# Side-chain chemistry at a nanobody–FeoA interface

A surface built largely from strands and loops poses a mixed chemical problem: exposed hydrophobic side chains lie among charges and backbone groups, and covering the former risks stripping water from the latter. Such a site was addressed here on the FeoA domain protein from Candidatus Methanollivieraceae, using a nanobody. All structures and effects on binding came from computational prediction, and none was measured.

Target sequence: MTSLNDVEPETTMIVDRIEGDIVIKANLNMVGIFEGVELTVVDTMAPPSKRELYVTTKIGEELVTIGRGLAGKILVS

Starting nanobody: QVQLQESGGGLVQPGGSLRLSCAASGSTDGILYMGWYRQDPGKGRELVALINVYGRTYYAGSVKGRFTISRDNAKNTVYLEMSSLKPEDTAVYYCNAIVAYSSDFAVQFWGQGTQVTVSS

Predicted complex (target, then binder):
Amino acid sequence: MTSLNDVEPETTMIVDRIEGDIVIKANLNMVGIFEGVELTVVDTMAPPSKRELYVTTKIGEELVTIGRGLAGKILVS
Amino acid sequence: QVQLQESGGGLVQPGGSLRLSCAASGSTDGILYMGWYRQDPGKGRELVALINVYGRTYYAGSVKGRFTISRDNAKNTVYLEMSSLKPEDTAVYYCNAIVAYSSDFAVQFWGQGTQVTVSS
């Protein structure tokens, strides 16, 4: 079990656990991230104008992009 | 706060070519990705091609080798060069941008779509 932040691009993982309170979990669930879902990491990057890193995942045909702080709460295997 | 304007759709014969364009305007400095989806009537959207702000590209298997996505960073414009078109490529093609606005989530913006019809 590892943090989503440590997953290499083009790697498919299953969400084991989401850390954080009920609001964090509900917001992630709304974008399709919940325990048992299969996701593939597409890339991790920052836009040129910002220093913040974002993780982009593919779940089915949908892309979900979240900040690295939030991605660190998602444990996968 | 990002506006996307598509152009270049139309009717072509099988084996033909088209070039789609999508110009982004507004608050564009947070753009992470731009890309193209397509949708047949009654179906969900399918990711076709994606390009990140640094030029890395991703393609659906069904279009790899036939479609090329590219980006003109100076114009905030992406292009989809479509060749060897098949009737199954017939769809409404939507431009999409993924933009970093908050520390937690990116926001997606969509164009209005452009019809591509490949007549058999």

Residues are numbered sequentially along each chain, not by an antibody convention. Every mutation was made in the binder, and each step was built on and compared with the running best, initially the starting design.

## 1. Y33 and D104

Y33→F + D104→G had a negative predicted effect. In CDR1, phenylalanine still covered target M45 and T56 and added D43. In CDR3, glycine kept the backbone hydrogen bond to target G67 but gave up packing on L70. Framework L47 also lost contacts, and neither mutation could be blamed separately.

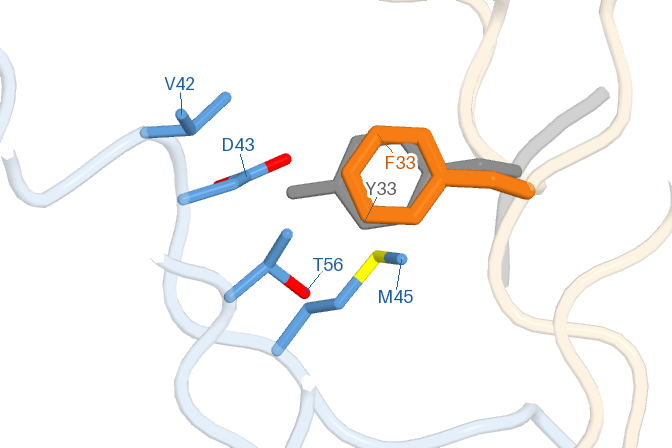
Y33→F near target D43, M45 and T56, with the old side chain gray, the new one orange and target residues blue. In every panel, a dashed line is a polar contact in that particular model; the description keeps to bonds found in a majority of the models.

## 2. Y54 and S102

Y54→R + S102→N left predicted binding essentially unchanged and was not kept. The CDR2 arginine stayed against target M45, although the tyrosine's P48 contact and hydrogen bond to the A46 backbone disappeared. Position 102 in CDR3 still bonded to target Y54 through its backbone, which plausibly made the side chain less important.

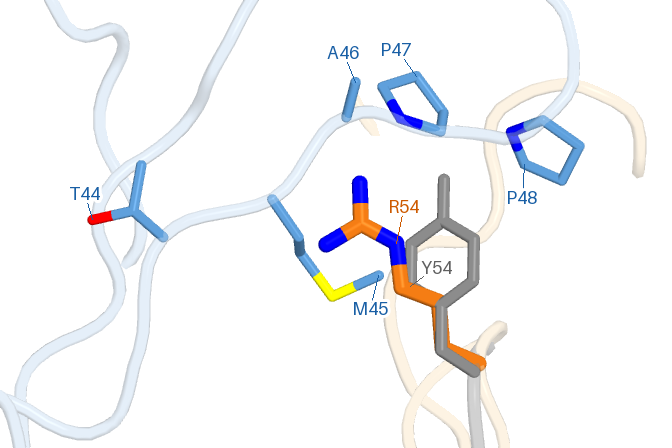
Y54→R beside target M45, A46 and P48.

## 3. Y54 and R56

The CDR2 pair Y54→D + R56→K was computed to be unfavorable. Aspartate only grazed target M45, and lysine failed to reproduce the arginine's salt bridge to target E10. Both replacements may have lacked the necessary reach.

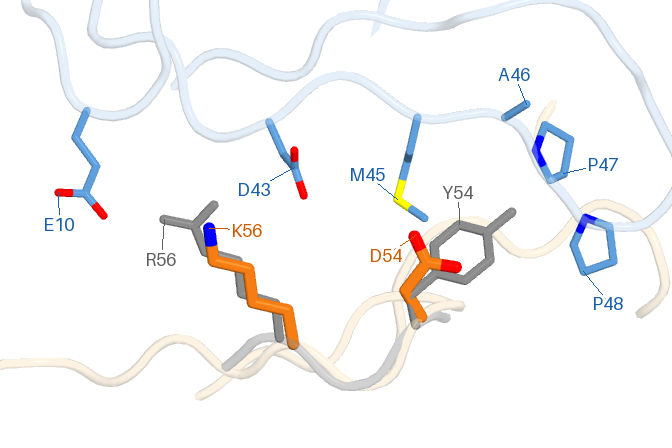
Y54→D + R56→K near target E10, D43 and M45.

## 4. G30 and Q108

G30→D + Q108→H was predicted to bind more tightly and became the running best. Where glycine had offered little contact, the CDR1 aspartate hydrogen-bonded to target S49. The CDR3 histidine preserved glutamine's bond to the target L63 backbone and also packed against that residue. Either addition could have contributed.

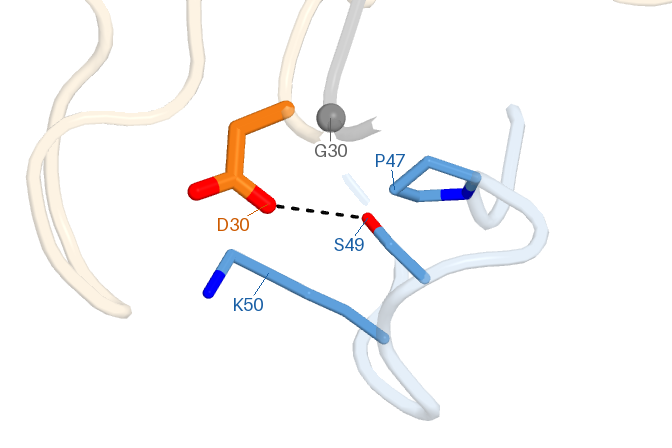
G30→D beside target P47, S49 and K50.

## 5. N52

The predicted effect of N52→S was positive, and it was carried forward. This CDR2 position exchanged a hydrogen bond to target D43 for packing on M45. Binder Y33 lost hydrogen bonds too, but D29, L32 and I98 gained contacts with target S49, A46 and T65, respectively. The smaller side chain perhaps allowed a closer overall fit.

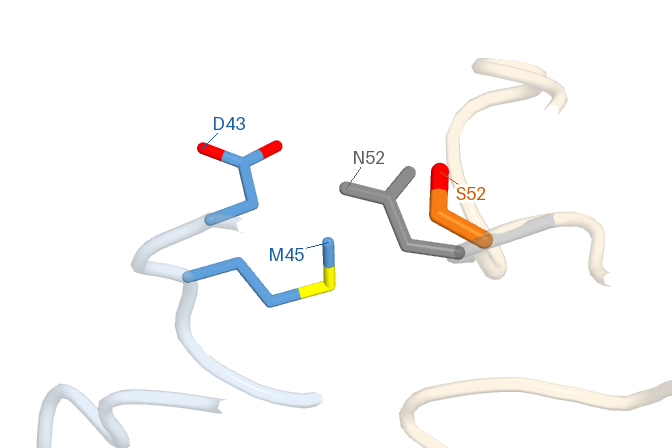
N52→S beside target D43 and M45.

## 6. Y33 and Y58

Y33→H + Y58→R gave a better predicted binder and a new running best. The CDR1 histidine maintained packing on target M45 and T56 while hydrogen-bonding to D43. The CDR2 arginine stayed against V42 and traded tyrosine's D43 bond for a salt bridge to E10. Together they appeared to supply partners for the acids without uncovering the hydrophobic surface.

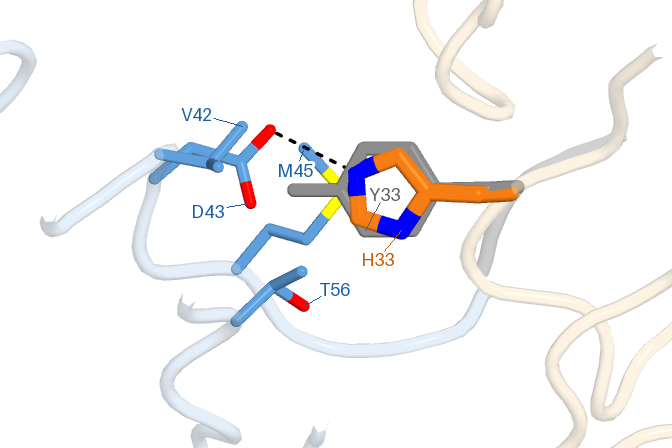
Y33→H near target D43, M45 and T56.

## 7. Y54

Y54→L was predicted to bind more weakly. The tyrosine had rested on target M45 and hydrogen-bonded to the A46 backbone, whereas leucine made no stable contact. Hydrophobicity alone apparently did not suffice at this CDR2 position.

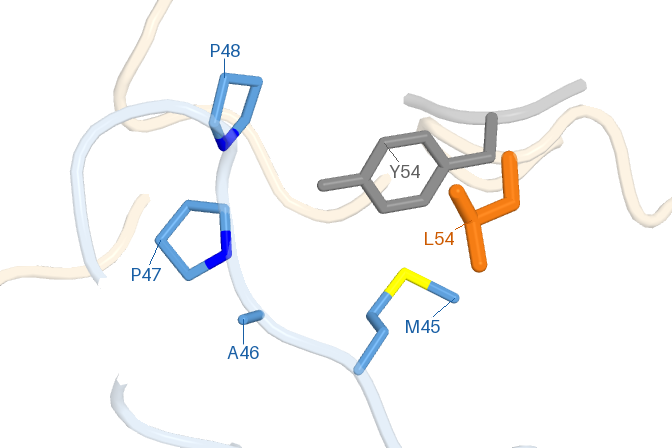
Y54→L near target M45 and A46.

## 8. R58 and F105

R58→Y + F105→L produced a poorer predicted binder. The restored tyrosine hydrogen-bonded to target V42 and D43, but the E10 salt bridge was gone. In CDR3, phenylalanine had packed among target N27, V31, I66 and L70, a largely helical patch that the smaller leucine scarcely engaged. Either loss could explain the result.

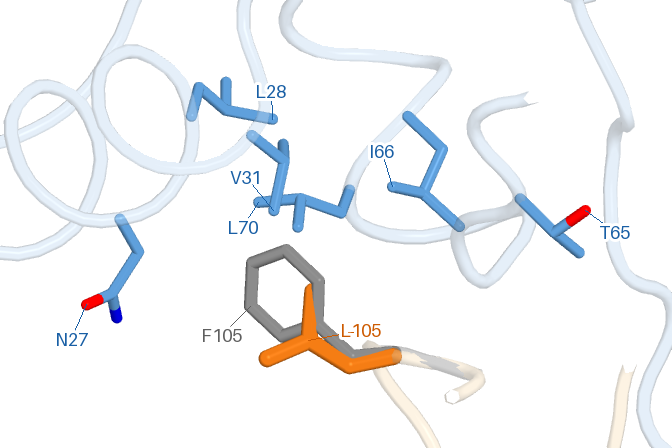
F105→L near target N27, V31, I66 and L70.

## 9. Y54 and F105

Y54→I + F105→I was computed to be strongly unfavorable. Isoleucine 54 retained target M45 but could not hydrogen-bond to A46 through its side chain. Isoleucine 105, like leucine, made only glancing contacts, suggesting that a branched aliphatic group replaced the broad ring poorly.

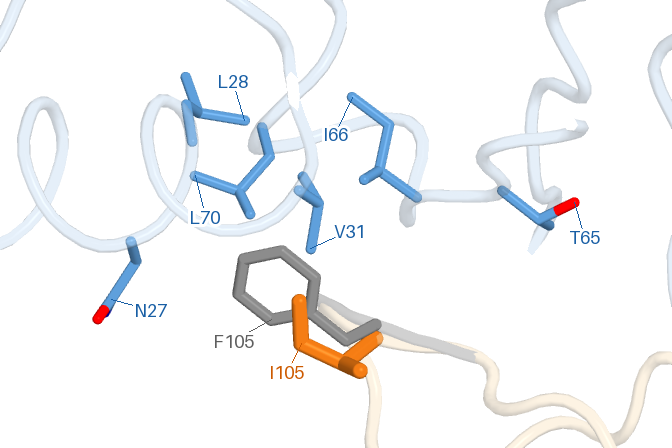
F105→I near target N27, V31, I66 and L70.

## 10. I31 and D104

I31→F + D104→R had a large negative predicted effect. No reliable pose emerged, so the cause remained unresolved. I31 in CDR1 had only brushed target P47 and P48, while D104 had paired with the G67 backbone and packed on L70.

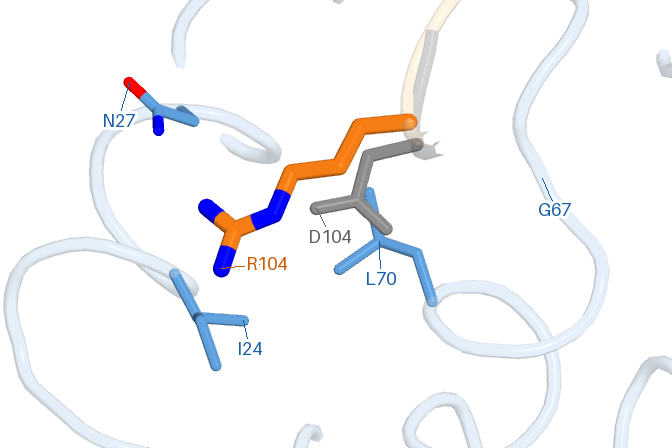
D104→R near target N27, G67 and L70.

## 11. I31 and L32

With I31→S + L32→F, the nanobody was predicted to bind far more weakly and could not be placed with confidence. L32 in CDR1 had nestled among target M45, A46, P47 and Y54. A ring may have crowded that space, although the serine's effect was not separable.

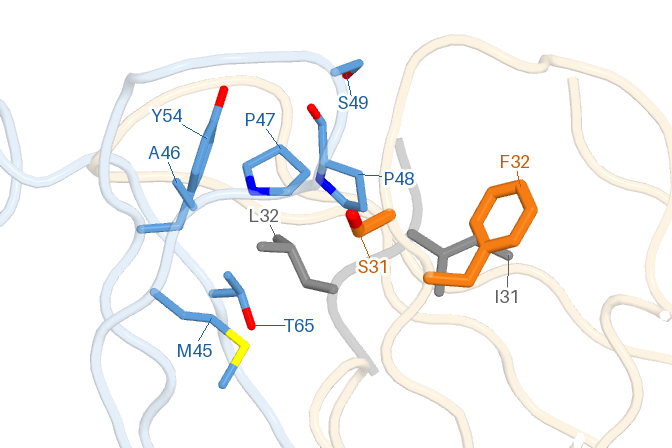
I31→S + L32→F, laid onto the earlier pose, near target M45, P47 and Y54.

## 12. Y54 and R58

Y54→R + R58→Y was a much poorer predicted binder. Arginine 54 kept target M45, formed a salt bridge to D43 and bonded to the T44 backbone, while binder H33 lost D43. Tyrosine 58 abandoned target E10 and V42 for target K58. Since arginine 54 had been tolerated in step 2, the harm may have come from this wider rearrangement.

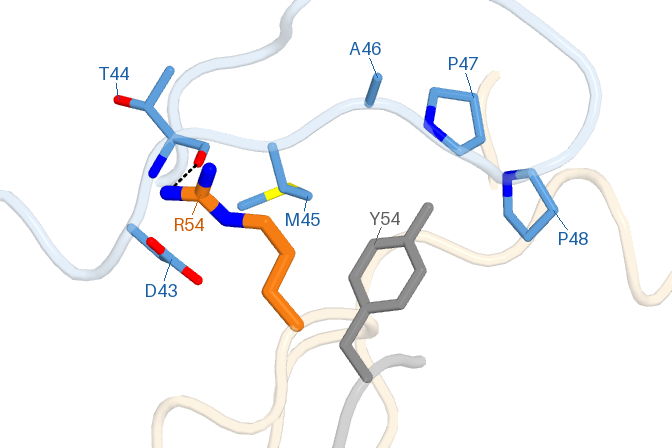
Y54→R beside target D43, T44 and M45.

## 13. S102 and D104

The CDR3 pair S102→R + D104→M was computed to be highly unfavorable, and its pose was uncertain. The original residues had made backbone hydrogen bonds to target Y54 and G67. Longer side chains might have disturbed that loop geometry, but no dependable contacts were available to show it.

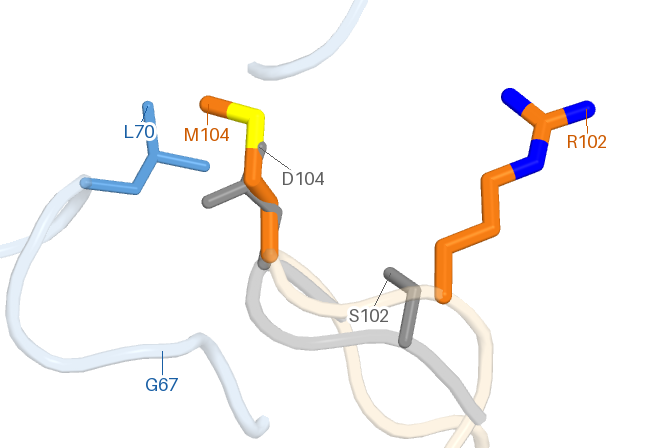
S102→R + D104→M near target G67 and L70.

## 14. D30 and F105

For D30→N + F105→I, the predicted effect was strongly negative, with no trustworthy pose. Asparagine removed the charge with which D30, besides bonding to target S49, had come to form a salt bridge to K50. The ring at 105 was removed simultaneously, so the value of that charge remained unknown.

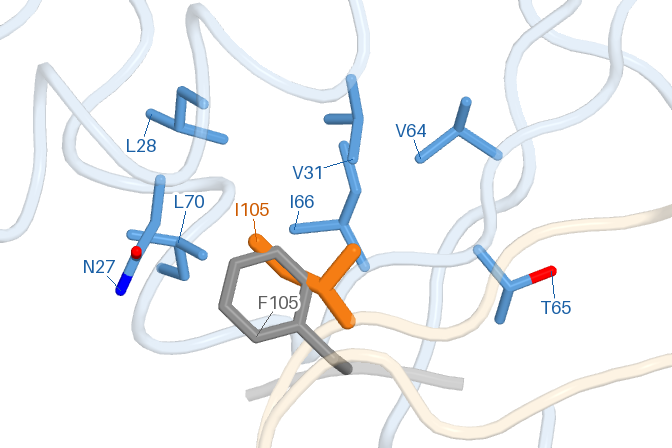
F105→I near target V31, I66 and L70.

## 15. H108

H108→R was computed to be unfavorable. Arginine formed a salt bridge to target E62 but surrendered both the packing and the backbone hydrogen bond at L63. An ion pair, probably exposed to water, seemed a poor exchange for histidine's close fit.

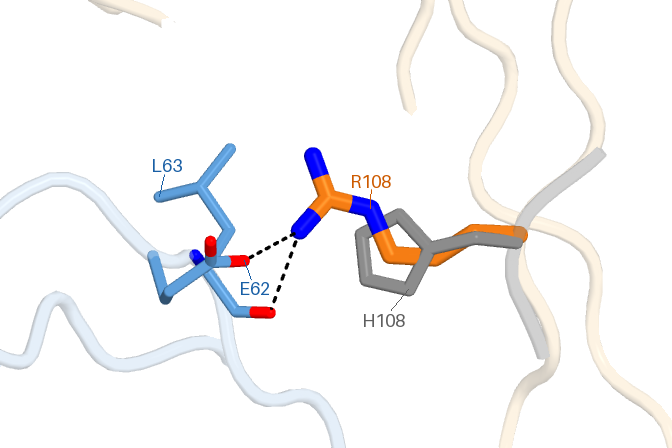
H108→R beside target E62 and L63.

## 16. S52 and A106

S52→M + A106→H was predicted to bind much more weakly, and the pose was unresolved. S52 had sat against target M45, and A106 in CDR3 had packed on T65 while pairing with its backbone. Added bulk at either position could have prevented such close approach.

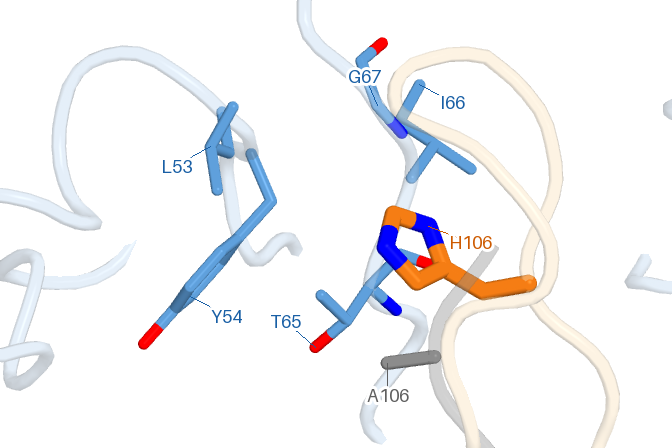
A106→H near target Y54, T65 and I66.

## 17. I31 and S103

I31→Y + S103→Y yielded a far poorer predicted binder. Both original residues had been peripheral, and neither tyrosine found substantial contact. The pose shifted, bringing the framework toward target K58, E61 and L63 and separating binder D29 and D30 from target S49. The local contacts did not explain this movement.

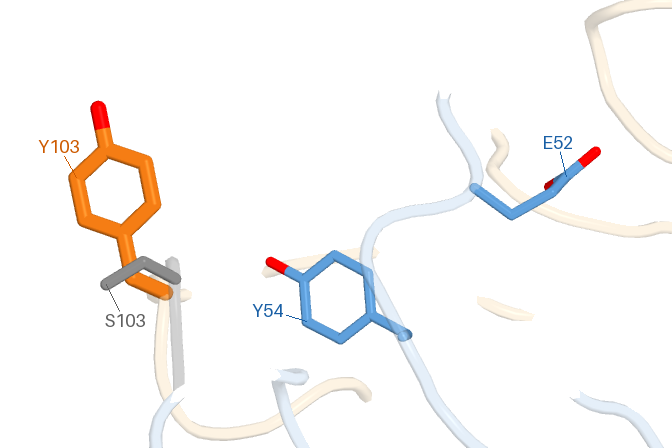
S103→Y near target E52 and Y54.

## 18. A100

A100→K had a large negative predicted effect. The CDR3 alanine had packed against target K50 and Y54, whereas lysine only skimmed Y54. The binder shifted and CDR1 lost its bonds to target S49. Crowding, repulsion from K50, or both were likely causes.

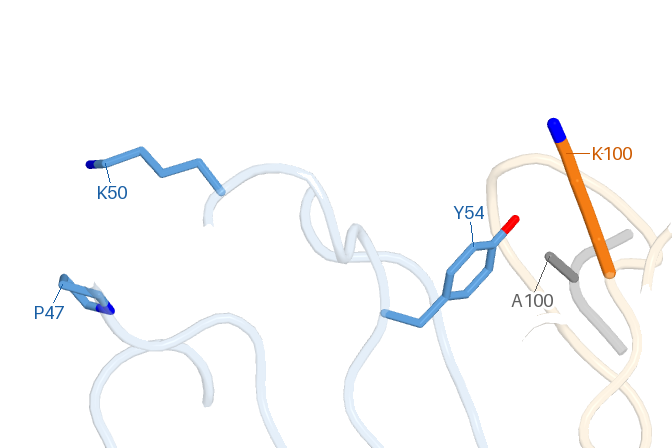
A100→K near target P47, K50 and Y54.

## 19. H33 and R56

H33→K + R56→M was computed to be markedly unfavorable. Lysine kept target M45 and formed salt bridges to D43 and E52, but lost T56. Methionine packed on target A46 and P47, where arginine had made only faint contacts around E10. These gains arose in a displaced pose lacking the S49 bonds and apparently did not compensate.

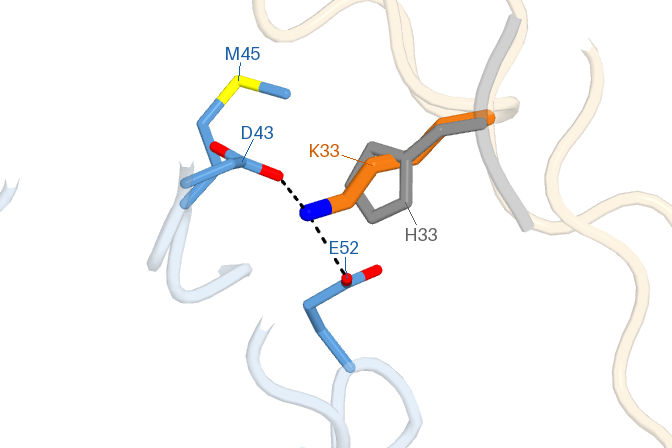
H33→K near target D43, M45 and E52, with the old binder laid onto the new pose.

## The resulting design and the demands of the site

The best design overall came from step 6 and carried G30→D + Y33→H + N52→S + Y58→R + Q108→H. It was a far better predicted binder than the start, with a confidently modelled interface.

Final sequence: QVQLQESGGGLVQPGGSLRLSCAASGSTDDILHMGWYRQDPGKGRELVALISVYGRTRYAGSVKGRFTISRDNAKNTVYLEMSSLKPEDTAVYYCNAIVAYSSDFAVHFWGQGTQVTVSS

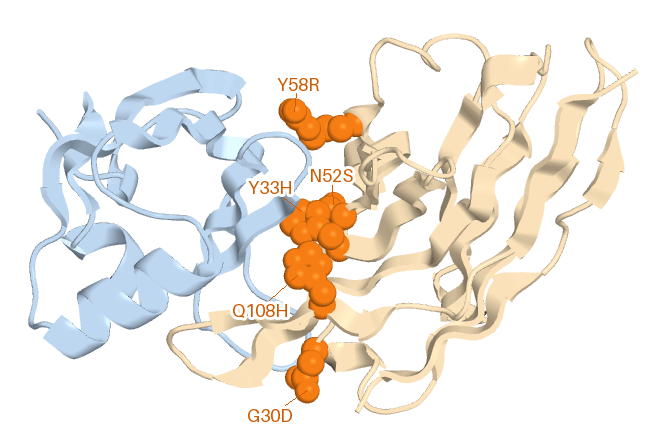
The final complex, with the target pale blue, the binder pale orange and side chains differing from the start as orange spheres.

The predictions favored surrounding target M45 with binder L32, H33, a small S52 and Y54, and covering target V31, I66 and L70 with the ring of F105. They favored polar groups that also packed: H33 at target D43, R58 at E10 and V42, and H108 at L63. Binder D29 and D30 held the target S49–K50 loop, while D104 and A106 paired with the target backbone at G67 and T65. Of these preferences, only those at 52, 54 and 108 were tested by single mutations.

The predictions argued against lysine in place of the small A100, leucine at 54 and arginine at 108. Less certainly, because the mutations came in pairs, they disfavored aliphatic replacements for F105 and extra bulk at 31, 32, 52 and 102–106. New salt bridges were not favored when they cost existing packing or backbone hydrogen bonds.